# Mutating a helical minibinder against Os09g0297100

The target is Os09g0297100, a protein from flowering plants. Its site comprises a helix near the N-terminus, the loop leading into it, and neighboring strands and loops. The binder has 73 residues and two helices. All structures and binding outcomes here come from computational prediction; none is an experimental measurement.

Target sequence: MTLGSSGAGSSVVVPRNFRLLEELERGEKGIGDGTVSYGMDDADDIYMRSWTGTIIGPHNSVHEGRIYQLKLFCDKDYPEKPPSVRFHSRINMSCVNHETGAVDSRKFGVLANWQREYTMETILTQLKKEMATPQNRKLVQPPEGTFF

Starting binder: MEEEEEEQEELRERMKKTVERLREIFEERLREYEEEEDGKKHPFYPANPAEIEKRLRAIIKIIEFLYKELEEQ

Here is the predicted structure of the unmutated complex.
């Protein structure tokens, strides 16, 4: 053990807000085929905490063609800790709390085994993949266009 | 110590490039909005042009704040 010194001299740590500006650039340029995206919610929040994500339901699943809106909240300890993630659009899938829409970190590997280099894109991309797994792809869904 | 200074310079260069690219992205969107003002909405932006401009100003402020902190180190 060292006397608080483990953080001393670490002047090369990427600032949280710069990491979020990099993620903003990625999201604004467009991600892959456009089926996942995200953007900043509050233009006046210089801490860039609140984000909206969008997933287009994958082919070969009951989610196909549906547009899912999610909220991601990057608190001040992001990226050391993951954002909290909550579906706004109703969805029935194994890692999502049916009453609140919250993604349960114990049931979603990206959040359960969070690494600081993971991003909001990582989260949204893996959630889309989970929708098409055998566990989730045929689950009966709430009516399209309903919200938590 | 020399490695730490080199890493800091590399971080500053990365930040400068990111800031410039972000500025270009949002300035292009503002130009596209202005060019579409003749009765057409931009297909990728909110229907509220004032919200687009507000986002641009906010992002520029965030970028300027971070850039200023970097230069004062």
């Amino acid at each position: 053990m060292t006397l608080g010194s483990s953080g001393a001299g670490s002047s090369v740590v990427v600032p949280r807000n710069f990491r979020l500006l990099e993620e903003l650039e990625r999201g604004e340029k467009g991600i892959g085929d456009g089926t996942v995206s995200y953007g900043m919610d509050d233009a006046d929040d210089i801490y860039m905490r609140s984000w909206t994500g969008t997933i287009i339901g994958p082919h070969n699943s009951v989610h196909e063609g549906r547009i899912y809106q999610l909220k991601l909240f990057c608190d001040k300890d992001y990226p050391e800790k993951p954002p909290s993630v909550r579906f706004h659009s109703r969805i029935n899938m194994s890692c999502v709390n049916h009453e609140t829409g919250a993604v349960d970190s114990r049931k979603f590997g990206v959040l359960a085994n969070w690494q600081r280099e993971y991003t909001m894109e990582t989260i949204l991309t893996q959630l889309k993949k989970e929708m098409a797994t055998p566990q989730n792809r045929k689950l009966v869904q709430p009516p399209e266009g309903t919200f938590f | 110590m020399e490695e730490e200074e080199e890493e800091q310079e590399e971080l500053r260069e990365r930040m400068k490039k990111t800031v410039e690219r972000l500025r270009e992205i949002f300035e292009e969107r503002l130009r596209e909005y202005e060019e579409e003002e003749d009765g057409k909405k931009h297909p990728f932006y909110p229907a509220n042009p004032a919200e687009i401009e507000k986002r641009l100003r906010a992002i520029i402020k965030i970028i300027e704040f971070l850039y200023k902190e970097l230069e004062e180190q």

Each round mutates the baseline, the best design so far, and is compared with it. Mutated residues always belong to the binder.

## Round 1: Ile63Ala and Leu66Val

With alanine in place of Ile63 and valine in place of Leu66, the design is predicted to bind far better, and it becomes the baseline. Both sit in the second helix. Position 63 only grazes target Leu21, before and after. Leu66 lay against target Asn17 and Leu21, whereas valine meets Pro15, Asn17 and Phe18.

Elsewhere, binder Leu70 reaches target Pro15, binder Ile25 meets target Glu28, and binder Glu7 hydrogen-bonds to target Ser10. Smaller side chains may let the helix settle against the hydrophobic patch, though neither mutation can be credited alone.

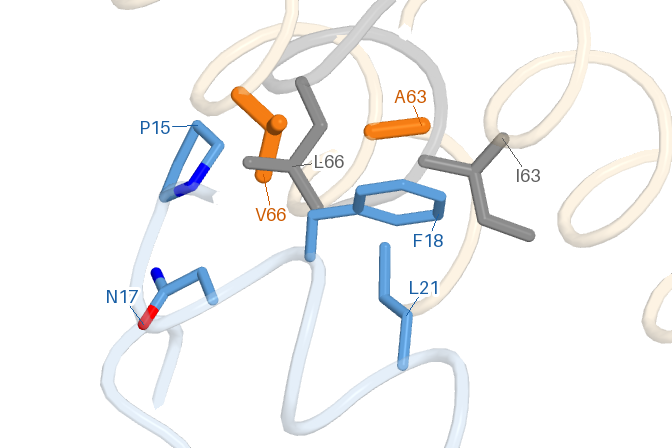
Valine in place of Leu66 and alanine in place of Ile63 near target Pro15, Asn17, Phe18 and Leu21, with old side chains gray, new ones orange and target residues blue. These views use one predicted model apiece and draw its polar contacts as dashes; the discussion ignores those that don't recur across predictions.

## Round 2: Leu11Val and Gln73Tyr

Valine in place of Leu11, together with tyrosine in place of Gln73, is predicted to be harmful, so the baseline stays. In the first helix, position 11 keeps target Phe18 and trades Val14 for Val12. At the C-terminus, glutamine's hydrogen bond to the backbone of target Val13 disappears, and tyrosine finds no lasting partner. That loss is a plausible cause, but the shorter valine may contribute.

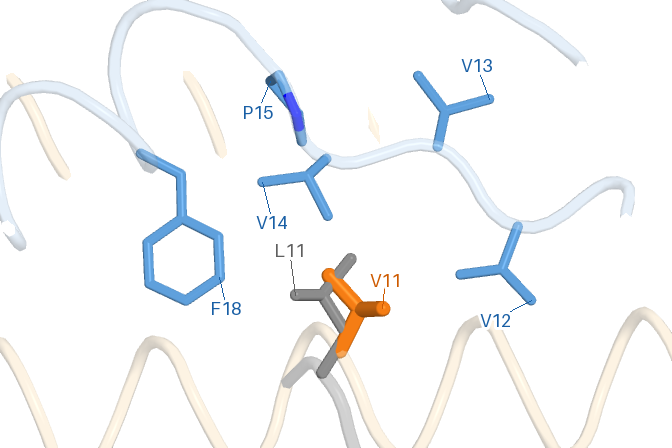
Valine in place of Leu11, with target Val12, Val13, Val14, Pro15 and Phe18.

## Round 3: Leu11Ile

Isoleucine in place of Leu11 is predicted to be neutral and is not kept. It retains leucine's contacts with target Val14 and Phe18 and adds Val12. This greasy patch apparently accepts either isomer.

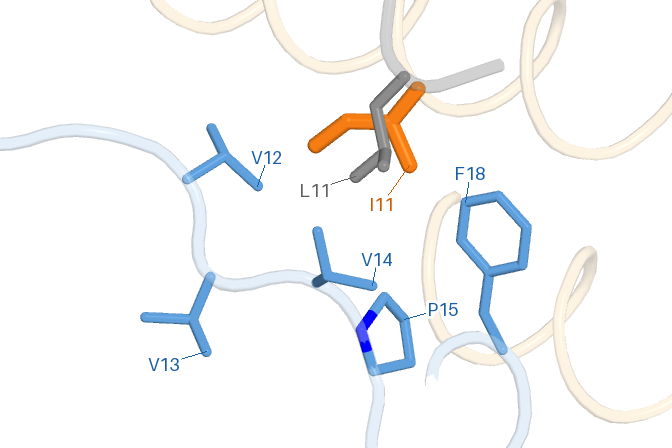
Isoleucine in place of Leu11 beside target Val12 through Pro15 and Phe18.

## Round 4: Arg21Thr

Threonine in place of Arg21 is expected to leave affinity about the same, and the baseline stands. This first-helix arginine forms a salt bridge with target Glu25 but also sits near the positive Lys29. Threonine still touches Glu25 while shedding both attraction and repulsion, which may cancel. A new hydrogen bond from binder Thr18 to target Glu25 could also compensate.

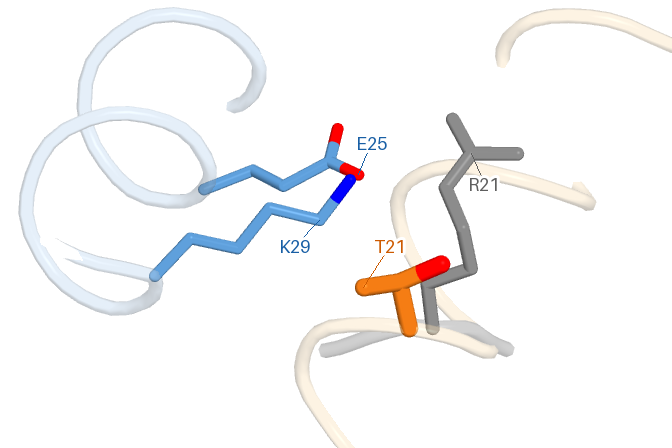
Threonine in place of Arg21, with target Glu25 and Lys29.

## Round 5: Phe26Tyr

The calculation favors tyrosine in place of Phe26, and it joins the baseline. The ring, on the first helix, already rests against target Glu28. Tyrosine keeps that packing and adds a hydrogen bond, while binder Arg55 gains a salt bridge to the same glutamate. Giving the carboxylate polar partners probably explains the gain, even though binder Glu7 loses its bond to target Ser10.

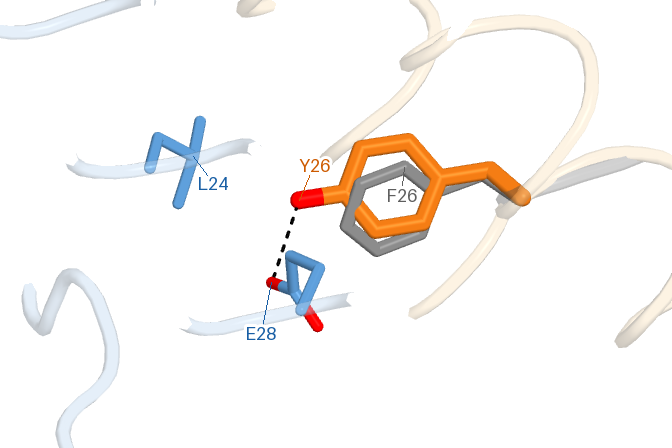
Tyrosine in place of Phe26 next to target Leu24 and Glu28.

## Round 6: Ile60Glu

Glutamate in place of Ile60 is predicted to be harmless, with no gain to carry forward. Neither side chain makes a sustained target contact from this second-helix position, which presumably is why a charge is tolerated.

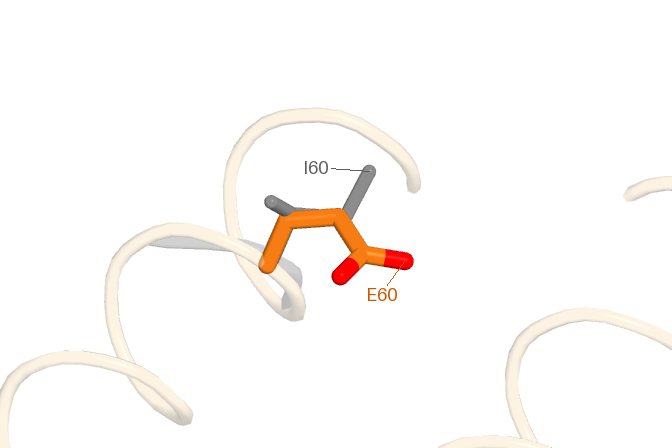
Glutamate in place of Ile60, with no target residue near enough to draw.

## Round 7: Met15Ala and Thr18Ile

Combining alanine in place of Met15 with isoleucine in place of Thr18 is predicted to be neutral, leaving the baseline as it is. Both are in the first helix. Alanine still touches target Phe18, suggesting that methionine's length is dispensable. Isoleucine keeps threonine's contacts with target Leu21, Glu22 and Glu25 but loses Phe18. On this partly acidic surface, extra hydrophobicity seems to buy little.

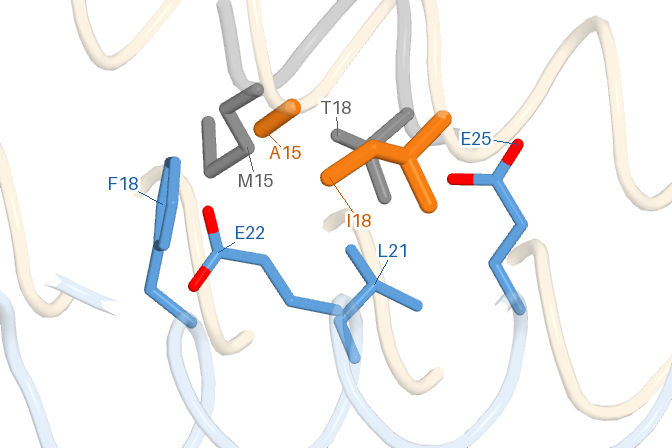
Isoleucine in place of Thr18 and alanine in place of Met15, with target Phe18, Leu21, Glu22 and Glu25.

## Round 8: Glu7Lys, Leu11Tyr, Arg29Tyr and Leu70Asp

This round puts lysine in place of Glu7, tyrosine in place of both Leu11 and Arg29, and aspartate in place of Leu70. The result is predicted to bind far worse and is discarded.

Lys7 loses glutamate's hydrogen bond to target Ser11. Tyr29 still bonds to the backbone of target Glu28 but cannot form arginine's salt bridge, and binder Arg55 loses its bridge too. Asp70 gives up leucine's packing on target Pro15, a poor partner for a charge. Tyr11 adds a Pro15 contact, yet its bulk may disturb the fit. The blame cannot be apportioned among these mutations.

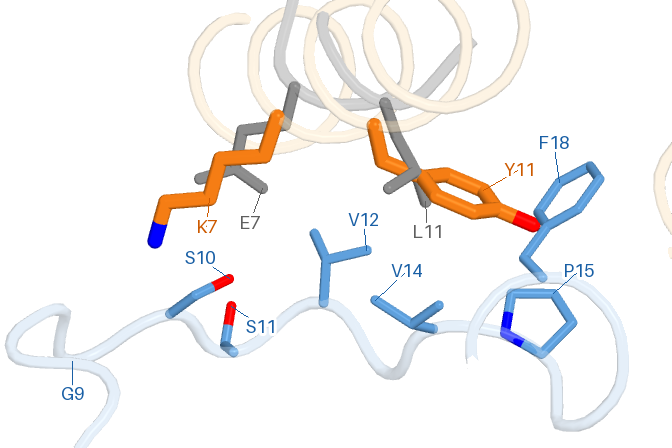
Tyrosine in place of Leu11 and lysine in place of Glu7, with target Gly9 through Val12, Val14, Pro15 and Phe18.

## Round 9: Glu69Arg and Gln73Asp

Arginine in place of Glu69 and aspartate in place of Gln73 are together expected to reduce affinity, and both are dropped. Glu69, late in the second helix, lay against target Pro15, while Gln73 touched target Val13 and bonded to its backbone. Neither replacement holds a contact, and binder Val66 loses target Phe18. As in round 2, the C-terminal end seems to lose its grip.

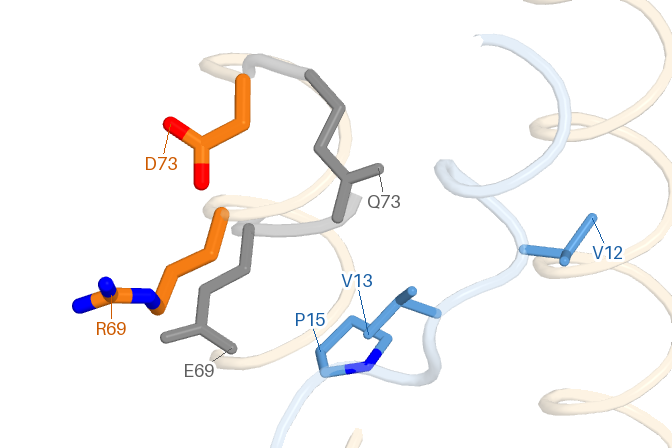
Aspartate in place of Gln73 and arginine in place of Glu69 near target Val12, Val13 and Pro15.

## Round 10: Glu7Ala, Ala58Asn, Val66Ala and Leu70Lys

Alanine in place of both Glu7 and Val66, asparagine in place of Ala58 and lysine in place of Leu70 are jointly disfavored by the calculation. The baseline is retained.

Ala7 cannot hydrogen-bond to target Ser11, and Ala66 loses target Pro15, although Lys70 still touches it. Asn58 swaps packing on target Ala43 for a bond to its backbone. Binder Gln73 again loses its bond to target Val13. A weaker hold on the target's N-terminal loop may outweigh the new bond.

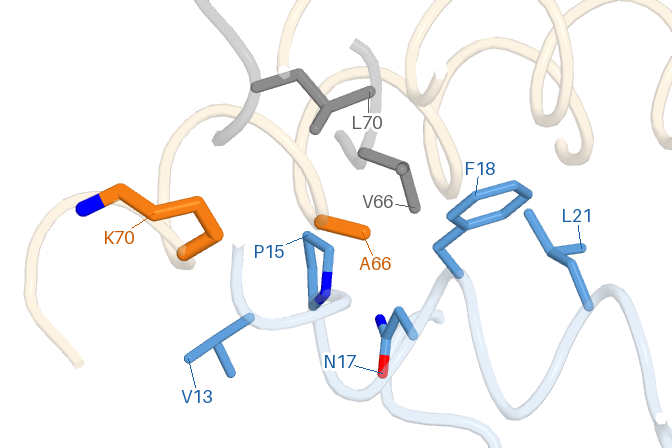
Alanine in place of Val66 and lysine in place of Leu70, with target Val13, Pro15, Asn17, Phe18 and Leu21.

## Round 11: Met15Ala, Leu22Ile, Arg55Lys and Ala58Gly

Here we have alanine in place of Met15, isoleucine in place of Leu22, lysine in place of Arg55 and glycine in place of Ala58. The set is predicted to be beneficial and becomes the baseline.

In the first helix, Ala15 keeps target Phe18, and Ile22 adds target Leu21 to leucine's contacts with Leu24 and Glu25. In the second, Lys55 preserves the salt bridge to target Glu28 and packs against target Met40, where arginine bonded to the backbone. Gly58 scarcely reaches target Ala43, and binder Ile62 gains target Met40. Snugger hydrophobic packing is a reasonable explanation, but no single mutation is isolated.

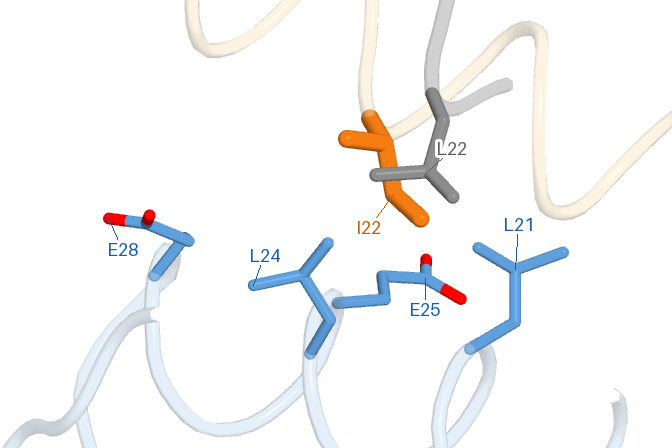
Isoleucine in place of Leu22 among target Leu21, Leu24, Glu25 and Glu28.

## Round 12: Phe44Tyr

Tyrosine in place of Phe44 is predicted to make little difference and is not adopted. From the loop between the helices, phenylalanine touches target Ser37, whereas tyrosine has no persistent contact. This looks like a peripheral interaction.

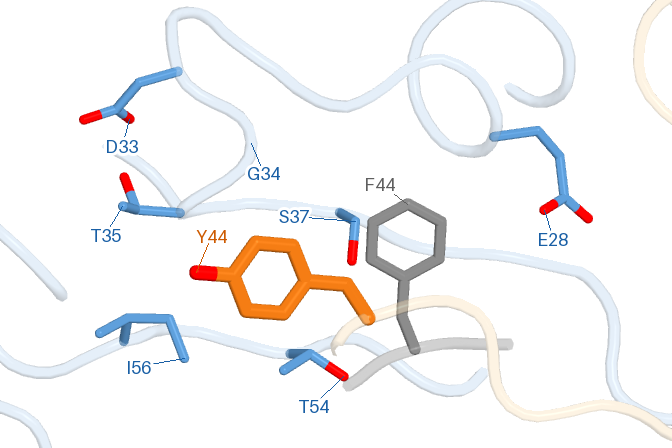
Tyrosine in place of Phe44, with nearby target residues including Glu28, Ser37 and Thr54.

## Round 13: Thr18Ile and Phe65Val

With isoleucine in place of Thr18 and valine in place of Phe65, predicted binding is essentially unchanged, as is the baseline. Ile18 adds target Phe18 to threonine's contacts with Leu21 and Glu22. In the second helix, Val65 keeps target Asn17 and Ile46 but loses Tyr47. Binder Lys55 also loses its salt bridge to target Glu28, while binder Val66 regains target Pro15. These shifts may offset one another.

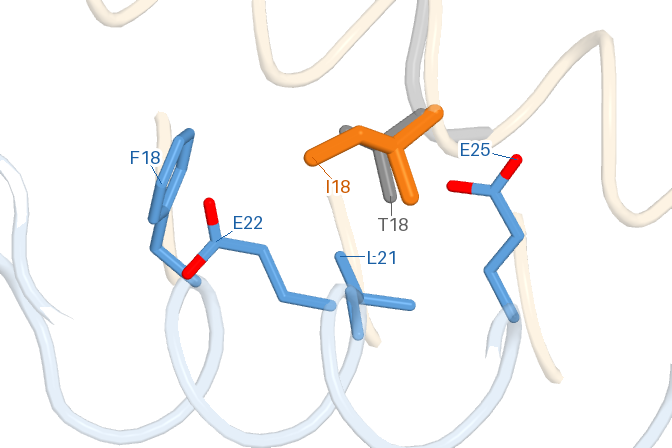
Isoleucine in place of Thr18 facing target Phe18, Leu21, Glu22 and Glu25.

## Round 14: Arg21Pro

Proline in place of Arg21 is predicted to be deleterious and is rejected. It still touches target Glu25, without the salt bridge, but threonine lost that bridge at no evident cost. The likelier problem is that proline lacks the backbone NH a helix needs. Consistent with distortion, the binder shifts on the target: its Glu7 and Leu11 lose target Val12, and Leu11 also loses Phe18.

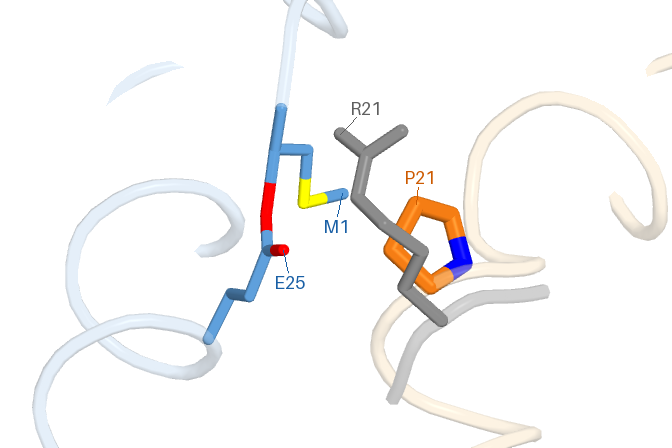
Proline in place of Arg21, with target Met1 and Glu25.

## Round 15: Lys17Glu

The calculation is indifferent to glutamate in place of Lys17, so lysine stays. Neither residue engages the target consistently from this first-helix position, which probably explains why reversing the charge matters so little.

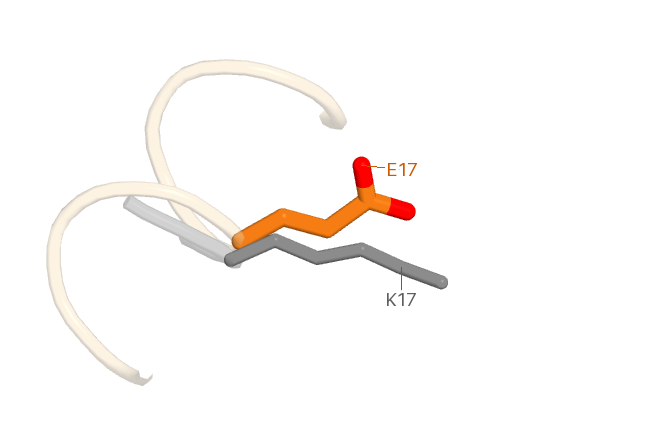
Glutamate in place of Lys17, with no target residue within drawing range.

## Round 16: Ile60Glu and Phe65Val

Glutamate in place of Ile60 plus valine in place of Phe65 is predicted to be harmless but no improvement, and the baseline holds. Position 60 remains off the interface. Valine keeps only target Ile46, losing Asn17 and Tyr47. Together with round 13, this suggests that the aromatic ring is dispensable.

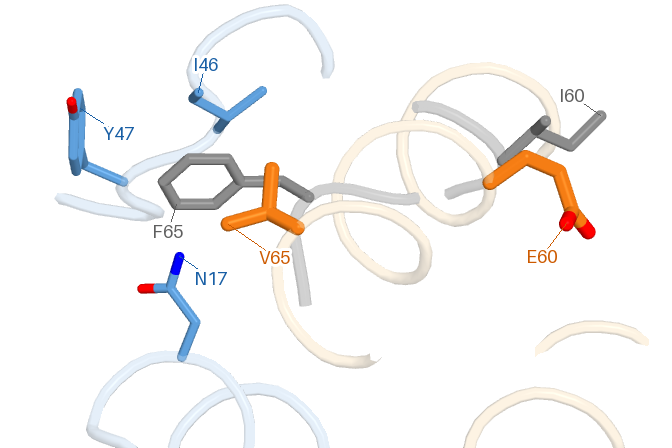
Valine in place of Phe65 and glutamate in place of Ile60, with target Asn17, Ile46 and Tyr47.

## What the predictions favor against this target

The best design comes from round 11 and includes the mutations of rounds 1 and 5. It is predicted to bind far better than the starting binder, with a confidently modelled interface.

Final binder: MEEEEEEQEELRERAKKTVERIREIYEERLREYEEEEDGKKHPFYPANPAEIEKKLRGIIKIAEFVYKELEEQ

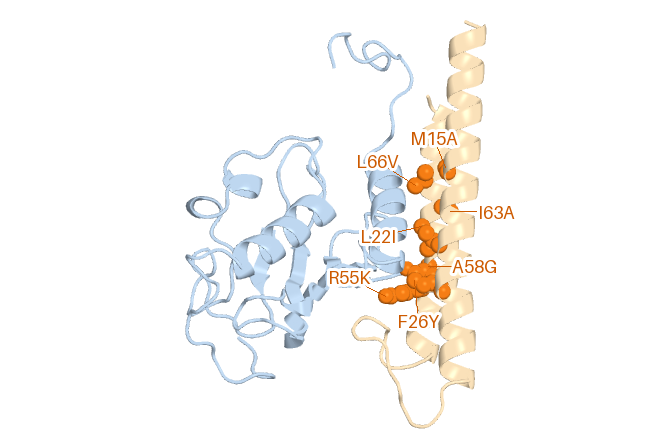
The final complex, with the target pale blue, the binder pale orange and side chains that differ from the start as orange spheres.

The predictions favor compact hydrophobic side chains over target Pro15, Phe18, Leu21, Leu24 and Met40. Binder Leu11, Ile22, Ile59, Ile62, Val66 and Leu70 supply them, with isoleucine equally acceptable at 11. Small residues at 15, 58 and 63 accompany the gains, though always alongside other mutations.

Target Glu28 calls for hydrogen-bond donors and positive charge, provided by binder Tyr26, Arg29 and Lys55. The tyrosine is the only improvement traced to a single mutation. The target's N-terminal loop appears to want polar partners, such as binder Glu7 near target Ser10 and Ser11, and binder Gln73 at the backbone of target Val13.

Binder positions 17, 18, 44, 60 and 65 tolerate the replacements tried, as does 21 with threonine. The predictions argue against proline within the first helix, and against combinations that strip salt bridges from target Glu28 while placing aspartate at binder position 70, or that pull the binder's C-terminal end away from target Val13 and Pro15.